# A nanobody against a Ruegeria Mor domain protein

Target, a Mor transcription activator domain-containing protein from Ruegeria sp. ANG-R (possibly a single domain of it): MVWKGDMADVADICGEDVALQLCERLPGIVVNVPKVVIETGYITKLDVDIAERLVAGFGGDRVYVPSQRPTFRETFAAIECLVDKGLTVPQIALRLGYTESWVRRCRKKAGAPQIPNKPDPRQLPLF

Starting binder, a 125-residue nanobody (VHH): EVQLVESGGGLVEAGGSLRLSCVASGLTISKYAMAWFRQVPGQEREFVSHITRRSGRAYYADSVKGRFTISRDNAKNAMYLQMNELKPDDTAVYYCAADRASSYDYDDDEPYGFWGQGTQVTVSS

Folding the sequences together gives this model.
């Protein structure tokens, strides 16, 4: 298992199951770990046993939990696959669960040409 | 501002040793995972070694495992790379880097947010 972010330290100090639950329930979150278990904040999203061990090892520290999102490279590859199938930006965003703005920004970052807009633009659901 | 400054590079004969240093200012290295990378001109930057911020667990590329040792000295705010049994293939510019593990909007392609200027290591045959 290759750990990202602070999870290698969490696994070493608190146990692999603590690191796994953080990644499952709090991906992409910076957790300010309280010095004692409290009934508020991100710590309440964890099982009590897990929270107690995290507090014991990292109380008063900040722990970065890696995102479970695909990498930029994986995201761009998925977008381009759908572009190759003829989907418009709104359709790509809906299919992948992103906003149109995010899809366009990813393509701009990669230097890809713009996809033609439809004559009658539609609103997309917000996530 | 944050600065990472590498030193200790130079010319050494094959089989020799060098010790690289990375001194940080504007950040406290004990709060960061730290790494060494190296680069030969015209090639991609290559991972060399990584040390975690809390437990101090060290990781090494297969090409250097057993020959290189990463360490840190929190009192001096410095990280080191002890390079033994050097080979001509180890010739490169060596960079130290600090992991932005505490970044909220972590970009998965650029986990290291701070980089040094590099120090040249040249291993002669």
């Amino acid at each position: 298992m290759v750990w990202k972010g602070d999870m290698a330290d969490v696994a070493d100090i608190c146990g692999e199951d603590v690191a796994l639950q953080l990644c499952e329930r709090l991906p992409g979150i910076v957790v300010n770990v309280p010095k004692v278990v409290i009934e508020t904040g991100y710590i309440t999203k964890l099982d009590v046993d897990i929270a107690e061990r995290l507090v014991a090892g990292f109380g008063g520290d900040r722990v970065y939990v890696p995102s479970q999102r695909p990498t930029f490279r994986e995201t761009f590859a998925a977008i381009e696959c759908l572009v190759d199938k003829g989907l418009t930006v709104p359709q790509i965003a809906l299919r992948l669960g992103y906003t149109e703005s995010w899809v366009r920004r990813c393509r701009k970052k990669a230097g890809a040409p713009q996809i033609p807009n439809k004559p009658d633009p539609r609103q997309l659901p917000l996530f | 501002e944050v600065q990472l400054v590498e030193s200790g590079g130079g010319l050494v004969e094959a089989g020799g040793s060098l010790r690289l240093s990375c001194v940080a200012s504007g950040l406290t290295i004990s709060k960061y995972a730290m790494a060494w990378f190296r680069q030969v001109p015209g090639q991609e930057r290559e991972f060399v070694s990584h040390i975690t911020r809390r437990s101090g667990r060290a990781y090494y590329a297969d090409s250097v495992k057993g020959r290189f040792t990463i360490s840190r000295d929190n009192a001096k705010n410095a990280m080191y790379l002890q390079m033994n049994e050097l080979k001509p293939d180890d010739t490169a510019v060596y960079y130290c880097a600090a992991d932005r593990a505490s970044s909220y909007d972590y970009d998965d392609d650029e986990p290291y947010g701070f980089w040094g200027q590099g120090t040249q290591v040249t291993v002669s045959s």

The site combined helical target residues, including D6, D9, D12, I13 and F58, with a strand spanning D61 to Y64 and nearby loops. Numbering is sequential along each chain, with no antibody scheme applied.

In the starting binder's CDR2, T52 and S55 hydrogen-bonded to target D9, while R53, R54 and R57 formed salt bridges to the site's aspartates. In CDR3, A101 rested on target G5 and Y106 on target Y64.

All structures and binding outcomes here came from computation, not experiment. Each variant was built on and compared with the reference, the best design up to that point.

## I to F at position 29, R to M at 100, S to G at 102

Together these changes gave a predicted gain and became the reference. Neither position 29 in CDR1 nor position 100 in CDR3 held a steady contact before or after. Binder S102 had grazed target Y64, and the glycine grazed G5 as well. The pose shifted, and binder R57 and Y106 stopped packing on target D12 and Y64, respectively. These contacts did not explain the gain.

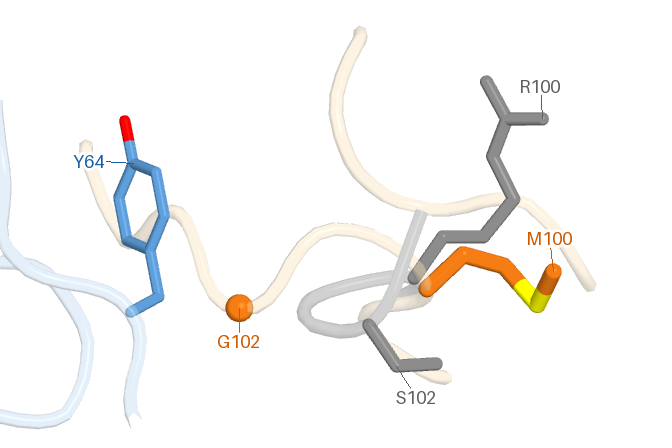
S to G at 102 and R to M at 100 near target Y64, with the old binder laid onto the new pose, old side chains gray, new ones orange and target residues blue. These views use one predicted model apiece and draw its polar contacts as dashes; the text goes by what most predictions agree on, which may be fewer bonds.

## S to G at position 55, R to Y at 57, D to N at 108

Predicted binding was sharply reduced, and no reliable pose emerged. Binder S55 had hydrogen-bonded to target D9 and D12, and R57 had paired with D12. D108 had only brushed target W102 and R105. Removing a hydroxyl and a positive charge beside the aspartates was the likeliest cause, though no change was tested alone.

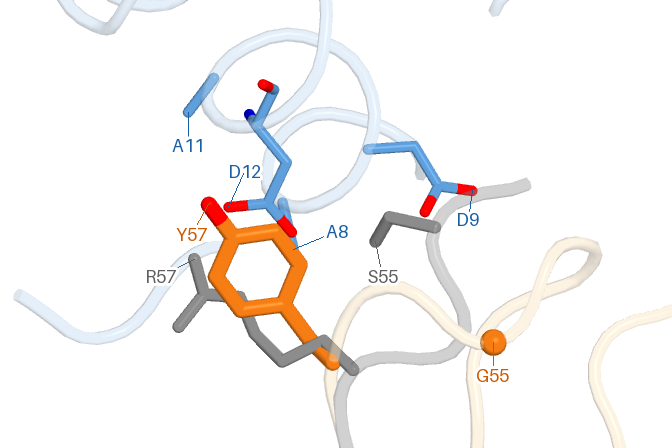
R to Y at 57 and S to G at 55, laid onto the earlier pose beside target A8, D9, A11 and D12.

## R to I at position 54, D to N at 107

This pair was predicted to be severely damaging, leaving the binder's placement uncertain. Binder R54 had lain against target D9, I13 and F58, hydrogen-bonded to the G57 backbone and formed a salt bridge with D61. Isoleucine keeps some hydrophobic surface but lacks arginine's reach and charge. That probably mattered more than the change to binder D107, which had only packed against target K109.

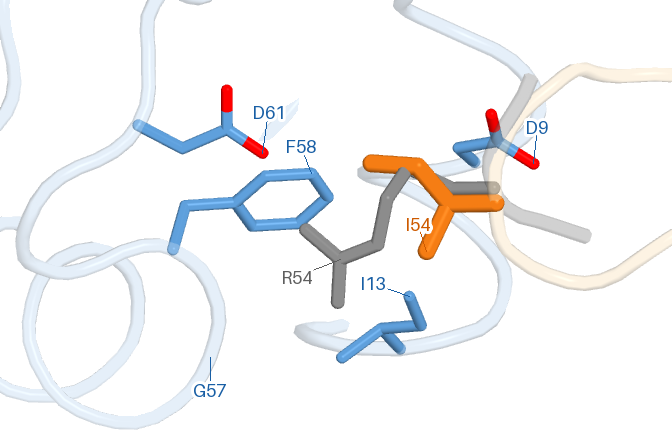
R to I at 54 among target D9, I13, G57, F58 and D61.

## M to Y at position 100, D to Q at 107

These changes were predicted to improve binding and were carried forward. Where methionine had made no lasting contact, binder Y100 packed against target R62 and hydrogen-bonded to it through its own backbone. An aromatic ring suits arginine's long, flat-ended side chain, which may explain the gain. Binder Q107 gave up the contact with target K109.

The pose also moved. Binder R57 settled on target A8 and Y59 hydrogen-bonded to the W3 backbone, although R53 came close to the like charge of target R62.

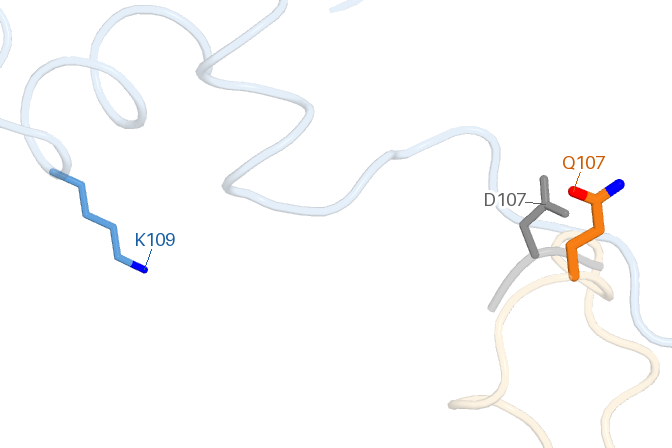
D to Q at 107, shown with target K109.

## A to S at position 101

This single change was predicted to be advantageous and joined the reference. The alanine had just touched target Y64, and the serine also lightly touched D6 and R62. Elsewhere, binder D108 gained a salt bridge to target R73, and the close approach of binder R53 to target R62 disappeared. A small polar residue may suit these charged neighbors, or the benefit may have been indirect.

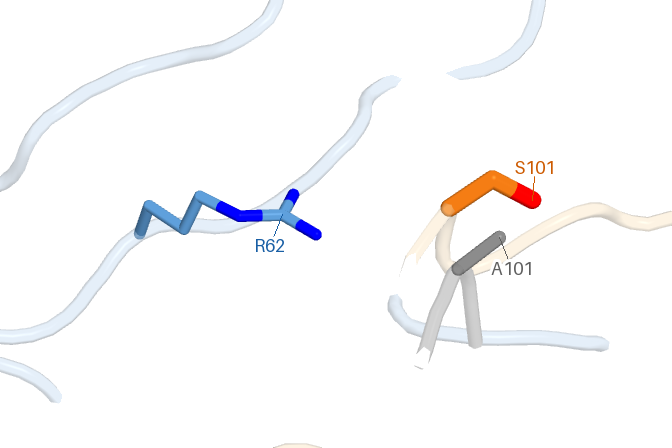
A to S at 101 beside target R62.

## Y to N at position 104, Y to I at 106

The result was a large predicted gain, and this variant became the reference. Binder Y104 had packed on target K4, M7 and P66, and asparagine kept K4 and P66. At 106, isoleucine preserved the tyrosine's packing on K4, which binder Y59 now also contacted.

The binder lost a hydrogen bond from Y100 to target R62, the packing of D105 on T71, and the salt bridge from D108 to R73. Smaller side chains may have let CDR3 sit more comfortably around K4, but the contacts alone did not account for so large a gain.

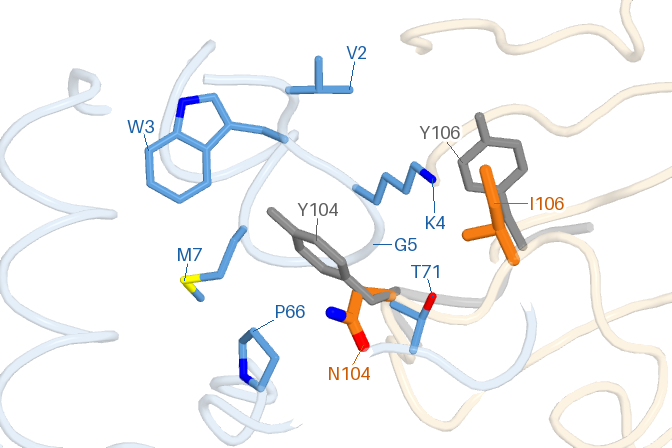
Y to N at 104 and Y to I at 106, with target residues including K4, M7, P66 and T71.

## D to T at position 108

Predicted binding was essentially unchanged, so the reference kept its aspartate. Neither residue held on to the target. With the bridge to target R73 already gone, the charge here appeared dispensable.

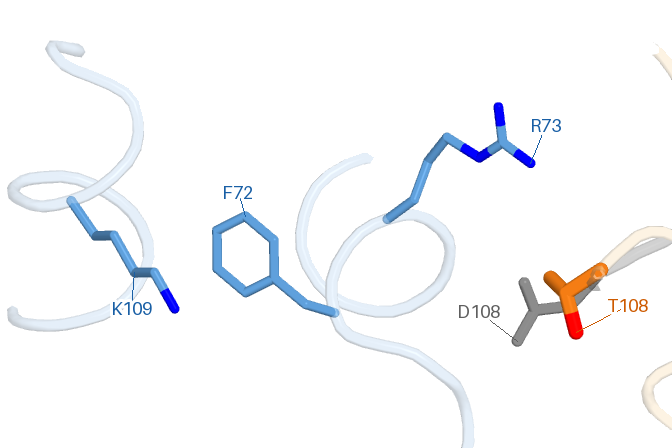
D to T at 108, shown with target F72, R73 and K109.

## R to N at position 53

A large predicted loss followed, with no dependable pose. Binder R53 had formed salt bridges with target D6 and D61, and hydrogen-bonded to the R62 backbone through its side chain and to D9 through its own backbone. Asparagine is neutral and probably too short to link helix and strand in this way.

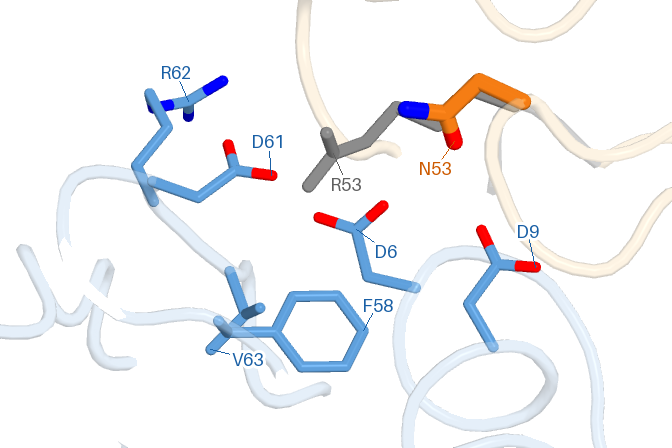
R to N at 53, laid onto the earlier pose near target D6, D9, D61 and R62.

## R to A at position 53, G to Y at 102

The pair was predicted to impair binding heavily, and the pose could not be resolved. Alanine removed the same salt bridges as asparagine had, which may have been enough. Binder G102 had formed a backbone-to-backbone hydrogen bond with target D6, and a bulky tyrosine could also have disturbed that close approach.

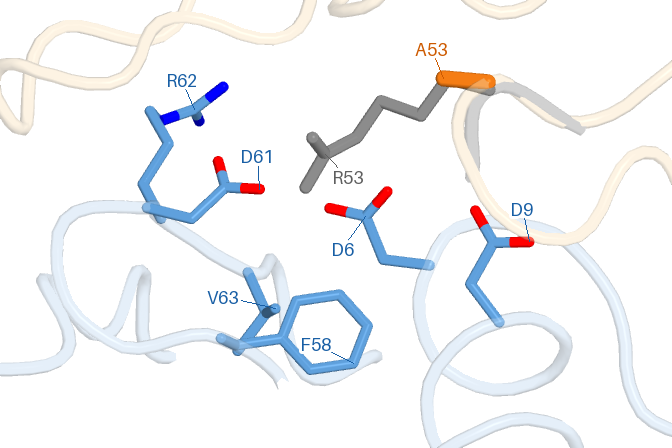
R to A at 53, laid onto the earlier pose near target D6, D9, F58 and D61.

## T to G at position 52, G to S at 102

Predicted binding was greatly reduced, with no convincing placement. Glycine removed the hydroxyl of binder T52, which had hydrogen-bonded to target D9. Serine added a side chain where the binder's backbone met target D6. Earlier designs had accommodated S102, so position 52 was the stronger suspect, though the pose had shifted since then.

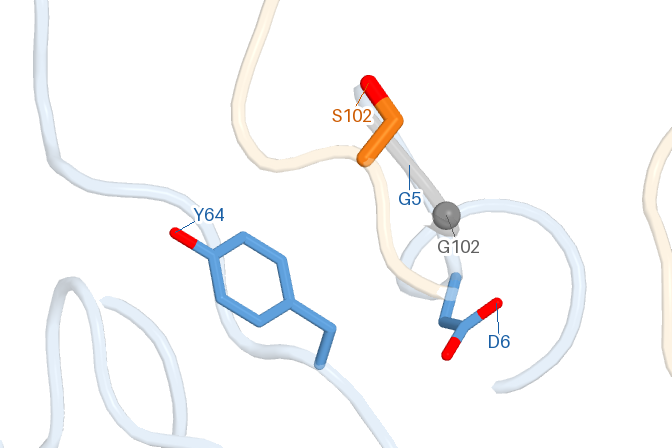
G to S at 102 beside target G5, D6 and Y64.

## T to I at position 52

This change alone was predicted to be highly damaging. Isoleucine packed against target A8 and D9 but could not replace threonine's hydrogen bond to D9. Binder R57 also came off target A8, and N104 off P66. Nonpolar bulk beside a carboxylate was apparently a poor substitute for a hydroxyl.

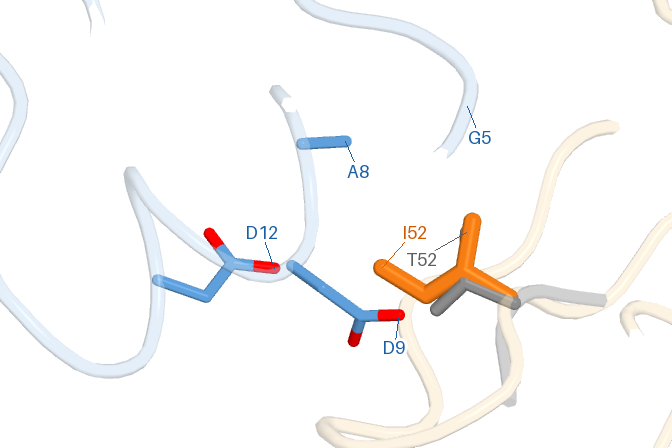
T to I at 52 near target G5, A8, D9 and D12.

## D to I at position 105, D to Q at 108

These changes brought a steep predicted loss. Binder D105 had only skimmed target T71, D108 had no steady partner, and neither replacement found one. The pose shifted, separating binder R57 from target A8 and Y59 from W3 and K4. Since threonine had been tolerated at 108, an effect of position 105 on loop shape was plausible but unproven.

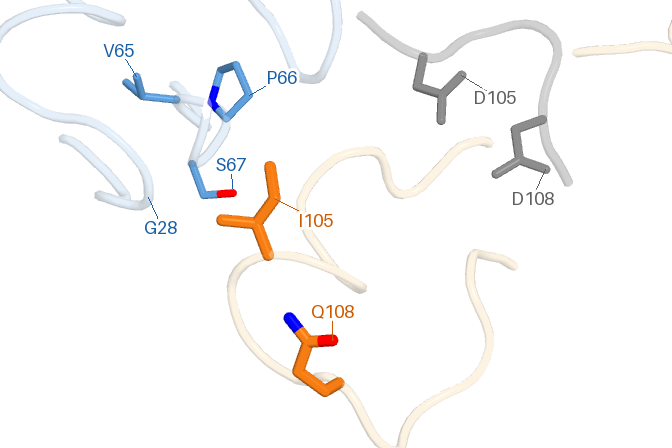
D to I at 105 and D to Q at 108, with the old binder laid onto the new pose near target G28, V65, P66 and S67.

## T to V at position 52, Y to L at 100

Predicted binding was much reduced, and the model found no trustworthy pose. Valine has threonine's shape without the hydroxyl that bonded to target D9, while leucine removed the ring that lay on target R62. The result matched the other replacements at 52, but either change could have contributed.

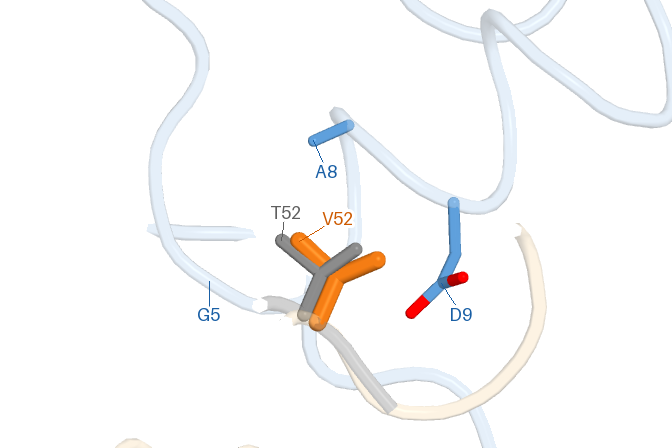
T to V at 52 beside target G5, A8 and D9.

## T to R at position 52, S to N at 55, D to Y at 109

The combination was predicted to impair binding severely and yielded no credible pose. Binder T52 and S55 had both offered small hydroxyl groups to target D9, with S55 also reaching D12. Arginine and asparagine can donate hydrogen bonds too, but may have been too large for this spot. Binder D109 had made no steady contact.

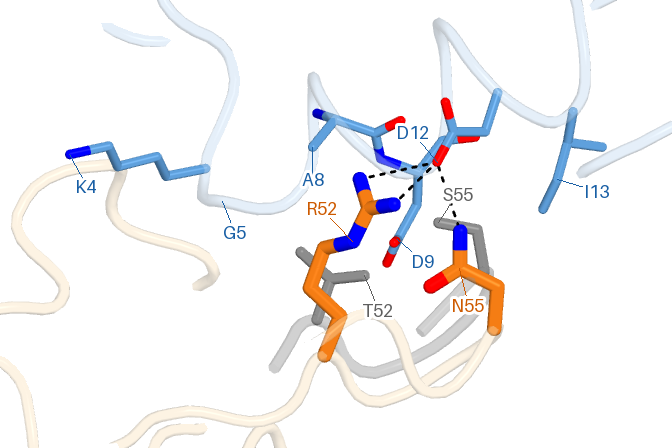
T to R at 52 and S to N at 55, with target residues including A8, D9, D12 and I13.

## Y to L at position 100, E to S at 110

The outcome was a large predicted loss. Binder L100 kept neither the tyrosine's packing on target R62 nor its backbone hydrogen bond, and S110 lost the glutamate's faint contact with target K109. In the shifted pose, binder S101 packed on target Y64, but Y59 left W3 and K4, and G102 lost its bond to D6. Losing the ring was the likelier cause, although leucine was never tried alone.

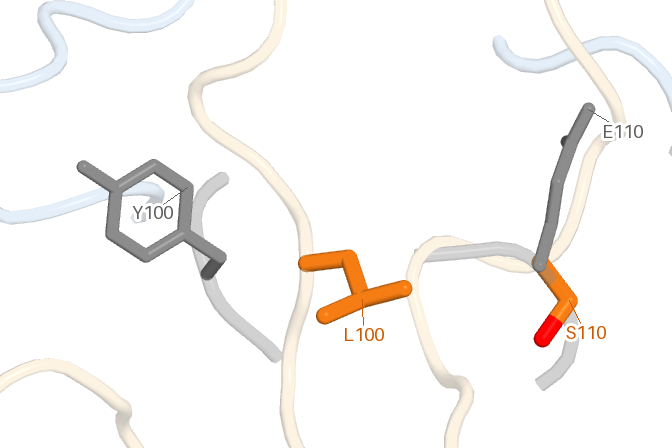
Y to L at 100 and E to S at 110, with the old binder laid onto the new pose and no target residue close enough to draw.

## The final design

The best design was the reference established by the changes at 104 and 106: EVQLVESGGGLVEAGGSLRLSCVASGLTFSKYAMAWFRQVPGQEREFVSHITRRSGRAYYADSVKGRFTISRDNAKNAMYLQMNELKPDDTAVYYCAADYSGSNDIQDDEPYGFWGQGTQVTVSS

It differed from the start by F29, Y100, S101, G102, N104, I106 and Q107. Its predicted binding was greatly improved, and its interface was modelled with confidence.

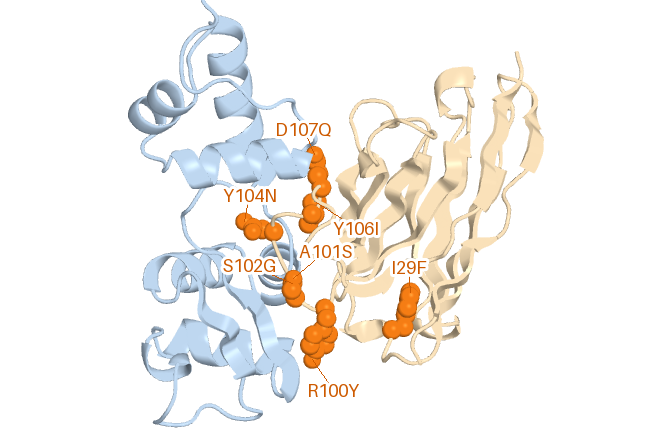
The whole final complex, with the target pale blue, the binder pale orange and side chains that differ from the start as orange spheres.

## What this target wants from a binder

The predictions favored a polar, positively charged CDR2 facing target D6, D9, D12 and D61. The clearest preferences, each supported by a single change, were binder T52, with its hydroxyl on D9, and R53, spanning D6 and D61. Combined changes also supported keeping R54 across target I13, F58 and D61, a small hydroxyl at 55, and R57 against D12.

Around this core, the predictions favored an aromatic residue at binder position 100 against target R62, serine at 101, and glycine at 102 close to target D6. They preferred N104 and I106, as a pair, over tyrosines near target K4, where binder Y59 also packed. Position 108 tolerated threonine.

The predictions argued against removing CDR2's arginines or trading its hydroxyls for nonpolar or bulky groups. They also suggested caution with lightly contacting CDR3 residues such as D105, which may help hold the pose.